Designing a Minibinder Against a Caldilineaceae Antibiotic Biosynthesis Monooxygenase

The chosen site on the antibiotic biosynthesis monooxygenase of a Caldilineaceae bacterium poses a problem of mixed chemistry. Helices lie beside strands, and greasy side chains and exposed backbone sit among charged and polar groups. A binder has to cover the nonpolar patches without burying polar atoms that lack partners.

Target sequence: MIIIGGDMKIKVEHRADAIAAFVAMQQASQAEEGCITYVFSADLEAEDTIHLFEIWEDTETLAAHGQTAHMAAFREKMANYRISANIGRYSAEPAS

Starting binder sequence: MSKEEAARRLREFFKKRPKKKEEYLKVLREAIETGDYVGLYQFDMKLLAEIAKVDEELANKLFEIFSFFPFNEGSESLEKALAKQ

Modelled complex:
């Protein structure tokens, strides 16, 4: 399994529009084959911070996620809303 | 690992794959010139899948670095580093 996790800083003046884009991306990604988990979450204290957590079956399904039309649309919008990101990729198996 | 070590390992990956390096430089330069980074991201995701087959630690680090693309802060530095070899 591949885990994606981290956070993004967004322009606070665009927060409402950014949230709408995150919701649309989340819903489309959750429908993809090989997507086990896909969620954006607002930080409890920092209004400019959105957390991301994804689990993908394998490297190939994660790569296919990158080719989707909804990913392309999302990245075009986020170019206007995102300041920075700190997102990691991890290879993982269930502990038991 | 540091960004500098990741750049070094990426150059080693491309030493064995000069055609892939040329393709990537082309995509990088196009993104920098046009300001449209969607194609670069799509290439990056496929490239990371290939890298993970031989150097998973590098693929993980590059994913972190590429998360700033398409905001172009790293794209020019990467193009310069790859074009030197």
């Amino acid at each position: 399994m591949i885990i994606i996790g981290g956070d993004m800083k967004i322009k606070v003046e665009h927060r409402a529009d950014a949230i709408a884009a995150f919701v649309a991306m989340q819903q489309a990604s959750q429908a993809e084959e090989g997507c086990i988990t896909y969620v954006f979450s607002a930080d409890l204290e920092a209004e400019d911070t959105i957390h991301l957590f994804e689990i993908w079956e394998d490297t190939e399904t994660l790569a296919a996620h990158g080719q989707t039309a909804h990913m392309a649309a999302f990245r075009e919008k986020m170019a206007n809303y995102r300041i920075s990101a700190n997102i990691g990729r991890y290879s993982a198996e269930p502990a038991s | 690992m540091s960004k500098e070590e990741a750049a070094r390992r990426l150059r080693e990956f491309f030493k064995k794959r000069p055609k892939k390096k040329e393709e990537y430089l082309k995509v990088l330069r196009e993104a920098i010139e046009t300001g449209d980074y969607v194609g670069l991201y799509q290439f990056d995701m496929k490239l990371l899948a290939e890298i993970a087959k031989v150097d998973e630690e590098l693929a993980n680090k590059l994913f972190e670095i590429f998360s700033f693309f398409p905001f172009n802060e790293g794209s020019e530095s990467l193009e310069k580093a790859l074009a030197k070899q």

The starting design, 85 residues long, set its third helix mainly against the target's helices and its fourth against the strands. All structures and binding outcomes here were computed, and however believable, none was measured. Each step altered the best design so far, and substitutions always refer to the binder.

Step 1. Y41V/F71E gave a large predicted loss. Binder Tyr41 had rested against target Gly66, Met71 and Arg75, and loop residue Phe71 against target Arg82. The variant could not be placed reliably. Valine probably reached too little of the helical surface, though either substitution could have been responsible.

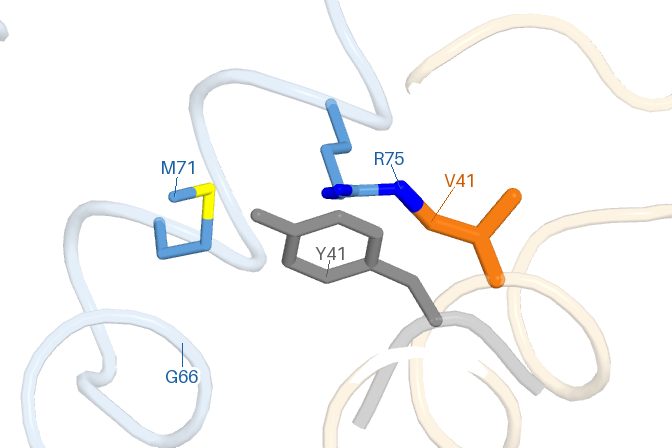
Y41V near target Gly66, Met71 and Arg75, with the old side chain gray, the new one orange and target residues blue. Only one of the repeated predictions is pictured each time, with dashes for its possible hydrogen bonds; the discussion ignores those that don't recur across predictions.

Step 2. A49W/F66Q scored far below the starting design. Binder Ala49, in helix 3, had only grazed target Thr59 and Ala63, while Phe66, in helix 4, had no consistent target contact. No dependable complex emerged. Tryptophan may have been too bulky, or glutamine may have disturbed the binder's own packing.

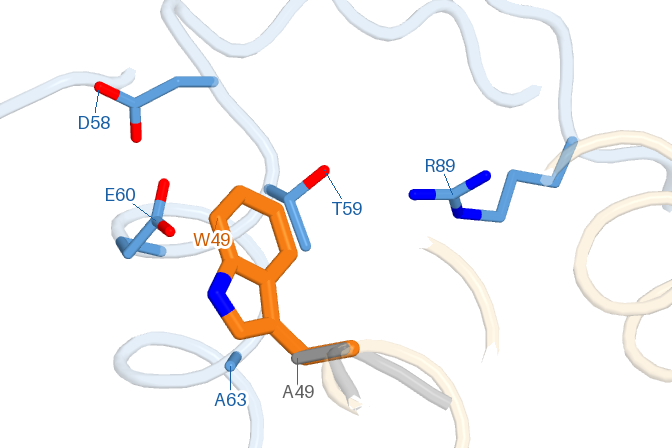
A49W laid onto the earlier pose, near target Thr59, Glu60 and Ala63.

Step 3. E56Q alone brought a large predicted loss. Binder Glu56, in helix 4, had lain against target Ser91 and hydrogen-bonded to it; with glutamine, the binding position became uncertain. The two side chains are nearly the same shape, which suggested that the charged carboxylate, a stronger hydrogen-bond acceptor, mattered.

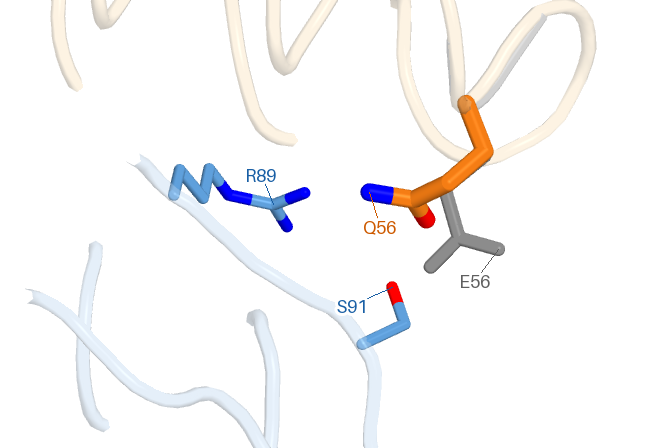
E56Q laid onto the earlier pose, near target Arg89 and Ser91.

Step 4. With F63R/E64P, the design scored far below the start. Binder Phe63 had covered target Ile4, Ile87, Gly88 and Arg89, whereas Glu64 merely brushed Asn86 and Ile87. The variant had no trustworthy placement. A positive charge over isoleucines and beside another arginine seemed a poor match, although the proline's effect was not separated.

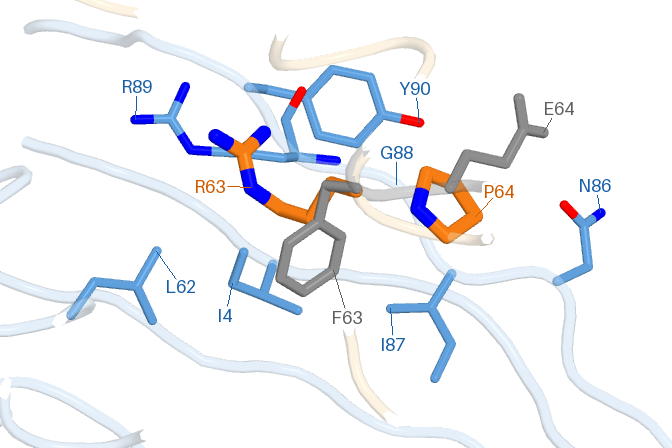
F63R/E64P laid onto the earlier pose, near target Ile4, Ile87, Gly88 and Arg89.

Step 5. Y41F scored about level with the start and was not kept. Phenylalanine preserved the contacts with target Gly66, Met71 and Arg75, and binder Gln42 settled against target Gln67. The tyrosine hydroxyl therefore appeared dispensable.

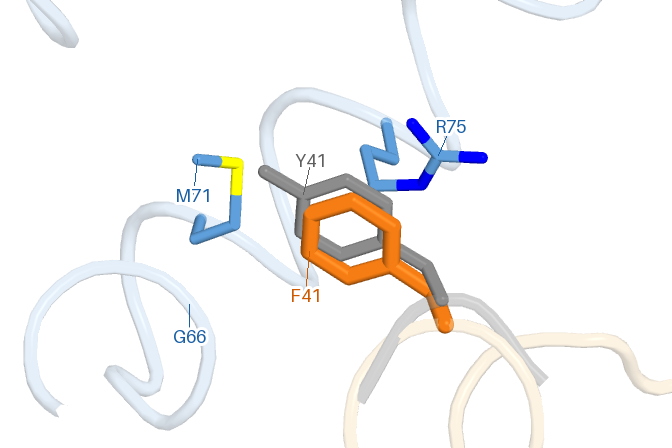
Y41F with target Gly66, Met71 and Arg75.

Step 6. A large predicted loss followed A52E/F71L. Binder Ala52, in helix 3, had lightly touched target Arg89, and Phe71 had met target Arg82. Glutamate might have paired with Arg89, but no convincing complex formed, and the old contacts did not reveal which substitution was at fault.

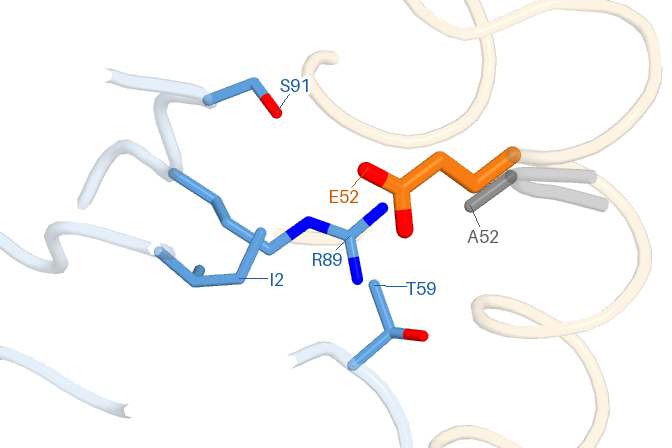
A52E near target Ile2, Thr59, Arg89 and Ser91.

Step 7. E56H/N60E fell far below the starting design. Binder Glu56 and Asn60, a helical turn apart, had hydrogen-bonded to target Ser91 and Arg89 respectively. Replacing both left the docking unresolved. Given step 3, removing the carboxylate at 56 may have been enough, and an acid at 60 did not rescue the design.

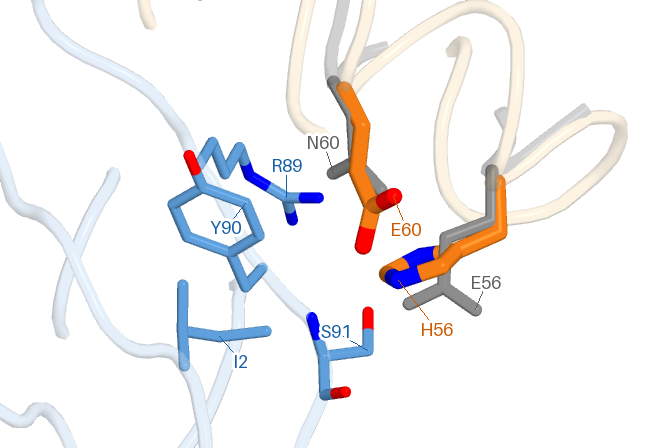
E56H/N60E laid onto the earlier pose, near target Arg89, Tyr90 and Ser91.

Step 8. A59E/E64I/F68Y produced a large predicted loss. These helix 4 positions had made only glancing contacts: Ala59 with target Arg89, Glu64 with Asn86 and Ile87, and Phe68 with Arg82 and Ala85. The variant found no reliable placement, and such light contacts did not explain why.

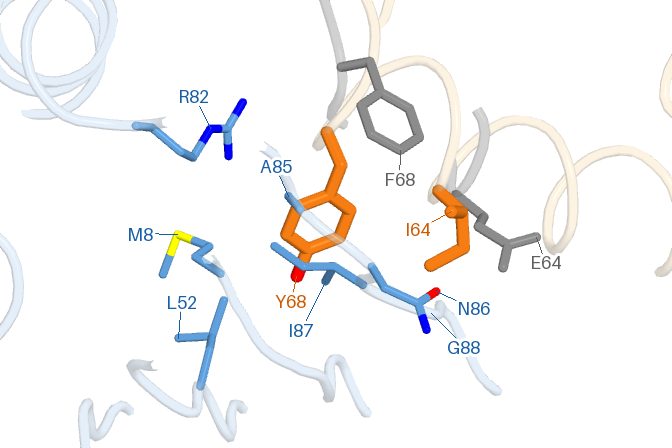
E64I and F68Y laid onto the earlier pose, near target Arg82, Ala85, Asn86 and Ile87.

Step 9. Y41L scored far below the start. The binder's ring had spanned target Gly66, Met71 and Arg75, and with leucine the complex was no longer well defined. Since phenylalanine had been tolerated, hydrophobicity alone seemed insufficient. A flat ring can lie over the backbone exposed at a glycine in a way that branched side chains cannot.

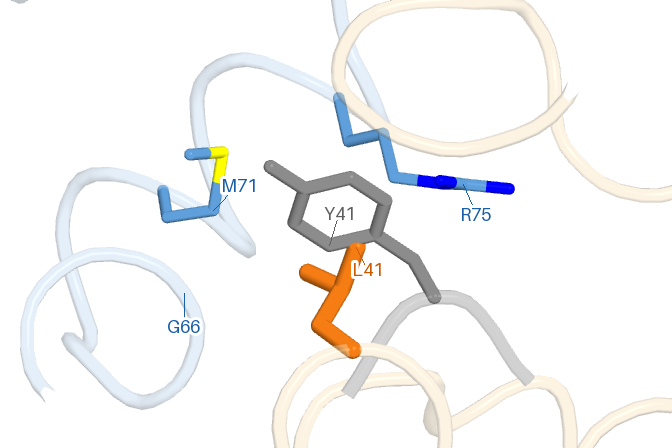
Y41L near target Gly66, Met71 and Arg75.

Step 10. E64P/F71K gave a predicted gain and became the best design so far. Binder Pro64 only skimmed target Ile87, and Lys71 gave up the contact Phe71 had made with target Arg82. Meanwhile, binder Ser67 acquired a hydrogen bond involving backbone with target Arg75. The benefit may have come from a local adjustment of helix 4, but neither substitution could be credited alone. Proline's acceptance here pointed to F63R as the likelier problem in step 4.

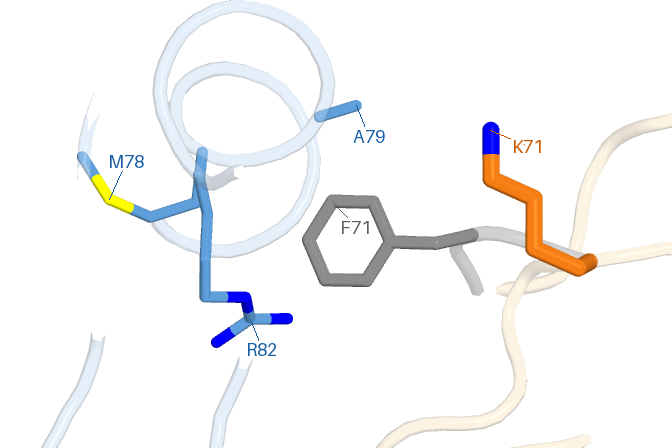
F71K near target Met78, Ala79 and Arg82.

Step 11. Q42E scored below the new best design. Position 42 kept its backbone hydrogen bond to target Gln67 but no longer nestled against it. Binder Val38 also lost target Ala72, and Tyr41 lost Gly66 and Met71. A charge, costlier to shield from water than an amide, may have loosened this stretch of helix 3.

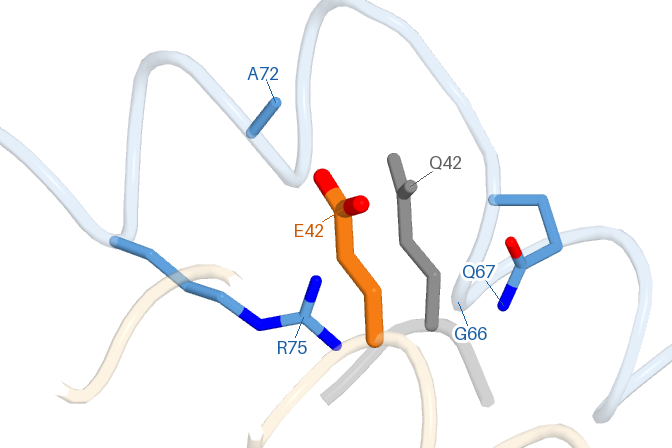
Q42E near target Gly66, Gln67, Ala72 and Arg75.

Step 12. S67E yielded a predicted gain and was carried forward. Serine had offered a backbone hydrogen bond with target Arg75. Glutamate formed such bonds and salt bridges with both Arg75 and Arg82, and leaned on target Ile87. Binder Phe68 traded target Ile87 for Ser84. The long acidic side chain probably suited this spot because it could engage both arginines while its methylene groups met the isoleucine.

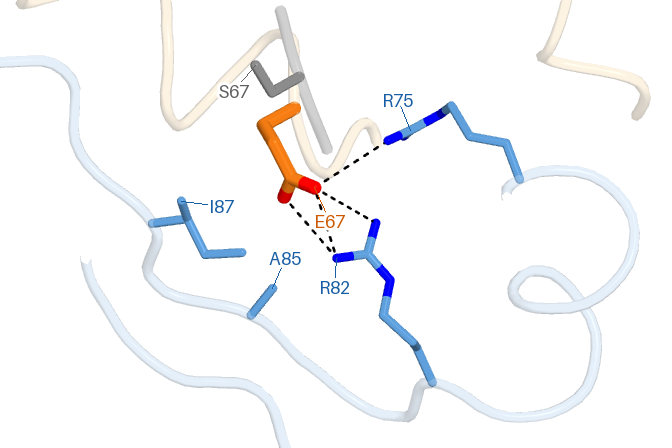
S67E with target Arg75, Arg82, Ala85 and Ile87.

Step 13. N60I caused a large predicted loss. Binder Asn60 had both touched and hydrogen-bonded to target Arg89, and the isoleucine variant could not be docked with confidence. Isoleucine's side chain cannot hydrogen-bond, and its branching may also have fitted badly against the strand.

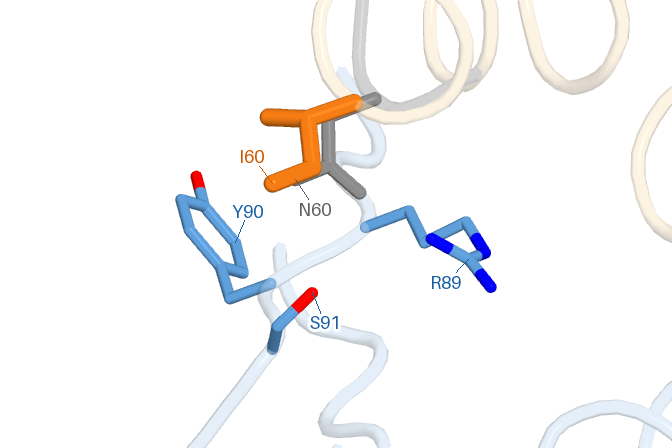
N60I laid onto the earlier pose, near target Arg89, Tyr90 and Ser91.

Step 14. F66R/E67D/F68H landed far below the best design so far. Binder Phe66 had grazed target Arg75, and Arg66 now put a like charge beside it. Asp67 retained both salt bridges but lost the backbone hydrogen bonds and the Ile87 contact. His68 abandoned the target stretch from Arg82 to Ala85 that Phe68 had covered. Binder Met45 gained target Leu62, but neither that nor the surviving salt bridges sufficed.

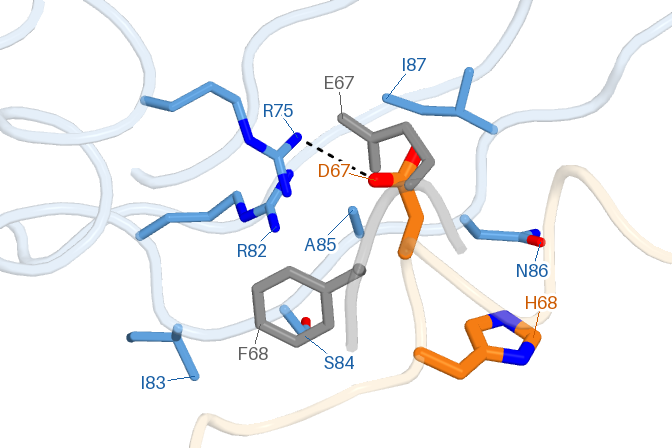
E67D and F68H near target Arg75, Arg82, Ser84, Ala85 and Ile87.

Step 15. V38I/F63Y/N72K scored above the best design so far and replaced it. In helix 3, Ile38 kept valine's contact with target Ala72 and also reached Arg75. Tyr63 covered the same target Ile4, Ile87, Gly88 and Arg89 as phenylalanine had. Position 72, in helix 5, made no lasting contact before or after. Isoleucine's extra reach was a plausible contributor, but the substitutions were not tested separately.

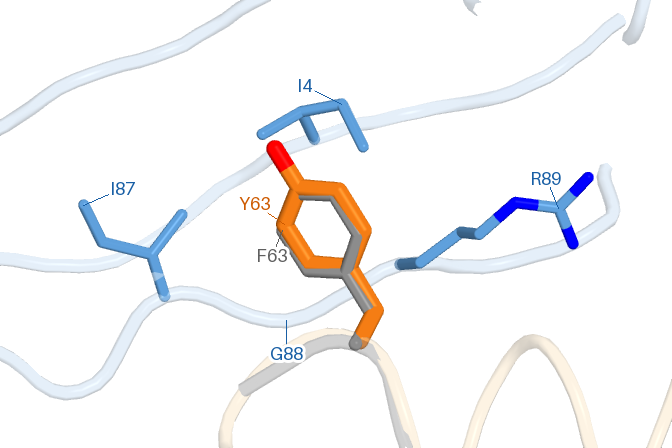
F63Y with target Ile4, Ile87, Gly88 and Arg89.

Step 16. Y63N/P64L/E67Y led to a large predicted loss. It removed the binder's ring from the strand patch around target Gly88, the proline near Asn86 and Ile87, and the carboxylate between Arg75 and Arg82. No credible binding arrangement remained, probably because nonpolar cover and charge pairing disappeared together.

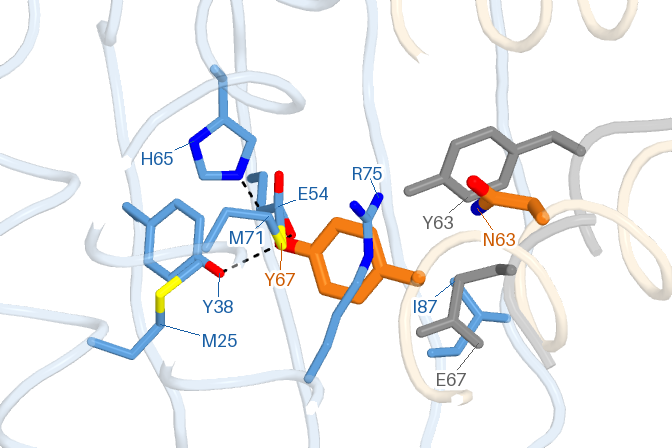
Y63N and E67Y with target residues including Met71, Arg75 and Ile87.

Step 17. For A52V/N60Q, the score was far below that of the best design so far. Binder Ala52 had brushed target Thr59 and Arg89, while Asn60 by now hydrogen-bonded to both Arg89 and Ser91. The variant's position was uncertain. Glutamine's extra methylene may have misplaced the amide, or valine may have crowded its neighbors.

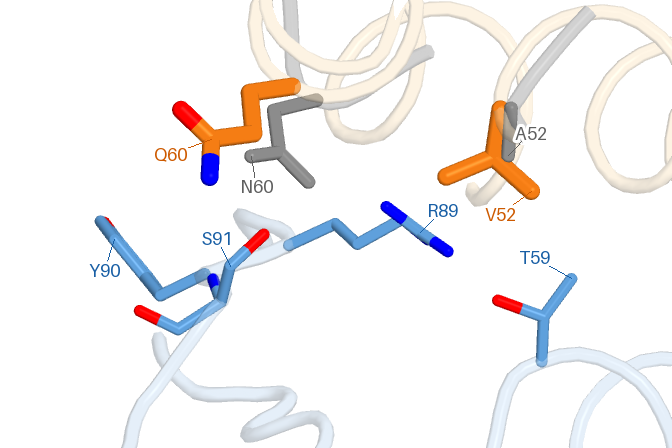
A52V/N60Q laid onto the earlier pose, near target Thr59, Arg89 and Ser91.

Step 18. P64W resulted in a large predicted loss. Despite its size, tryptophan touched target Asn86 and Ile87 as lightly as proline had. Binder Glu67 lost its backbone hydrogen bonds with target Arg75 and Arg82 and its contact with Ile87. New contacts, binder Met45 with target Leu62 and a salt bridge from binder Lys53 to target Glu60, did not compensate. Position 64 seemed to act through the placement of nearby residues.

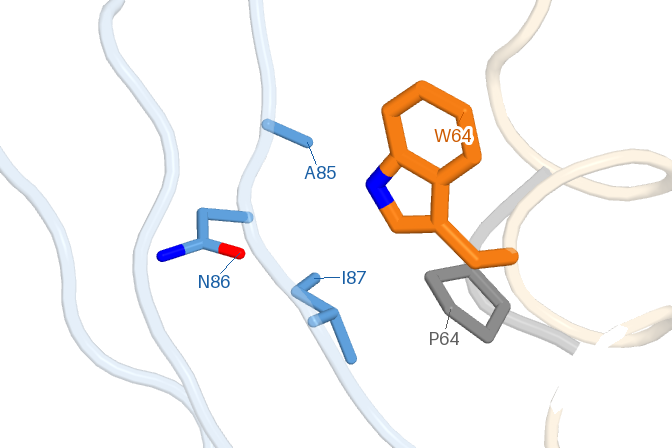
P64W near target Ala85, Asn86 and Ile87.

Step 19. M45F/N60V/F68Y scored far below the best design so far. Binder Met45 had rested on target Gly66, Asn60 had bonded to Arg89 and Ser91, and Phe68 had lain along Ile83, Ser84 and Ala85. The complex could not be modelled reliably. Valine at 60 echoed the isoleucine of step 13, though the other substitutions may have contributed.

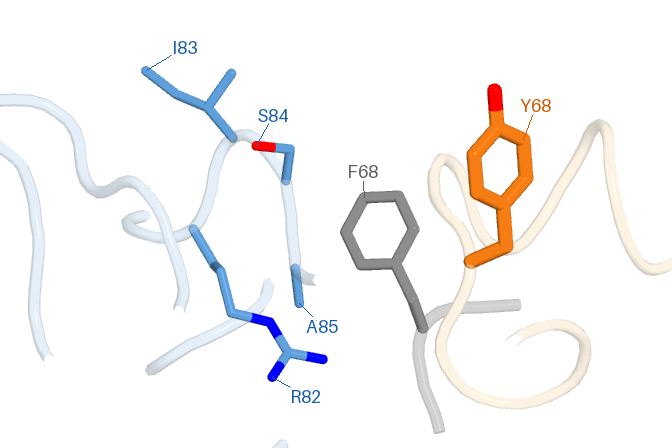
F68Y laid onto the earlier pose, near target Arg82, Ile83, Ser84 and Ala85.

The best design overall came from step 15. It carried V38I/F63Y/E64P/S67E/F71K/N72K, scored far above the start and had a confidently predicted interface.

Final binder sequence: MSKEEAARRLREFFKKRPKKKEEYLKVLREAIETGDYIGLYQFDMKLLAEIAKVDEELANKLYPIFEFFPKKEGSESLEKALAKQ

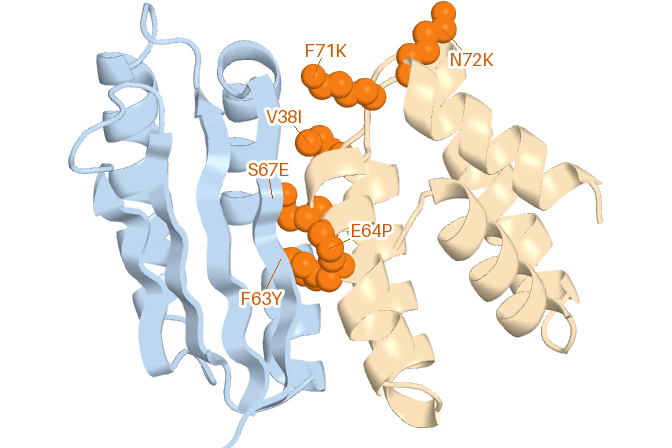
The final complex, with the target pale blue, the binder pale orange and side chains that differ from the start as orange spheres.

Against the target's helices, the predictions favored an aromatic ring at binder position 41, over target Gly66, Met71 and Arg75, and neutral Gln42 beside target Gln67. Binder Ile38, Met45 and Lys46 completed that face. Along the strands, they favored binder Glu56 at target Ser91, the short amide of Asn60 at Arg89 and Ser91, and tyrosine or phenylalanine at 63 over Ile4, Ile87 and Gly88. Binder Glu67 joined target Arg75 and Arg82, with Pro64 nearby and Phe68 along target Ile83 to Ala85.

The clearest things to avoid, each predicted from a single substitution, were leucine at binder position 41, an acid at 42, a neutral amide at 56, isoleucine at 60 and tryptophan at 64. Arginine at 63 or 66, close to the target's own arginines, also looked unfavorable, though that evidence came only from combined substitutions.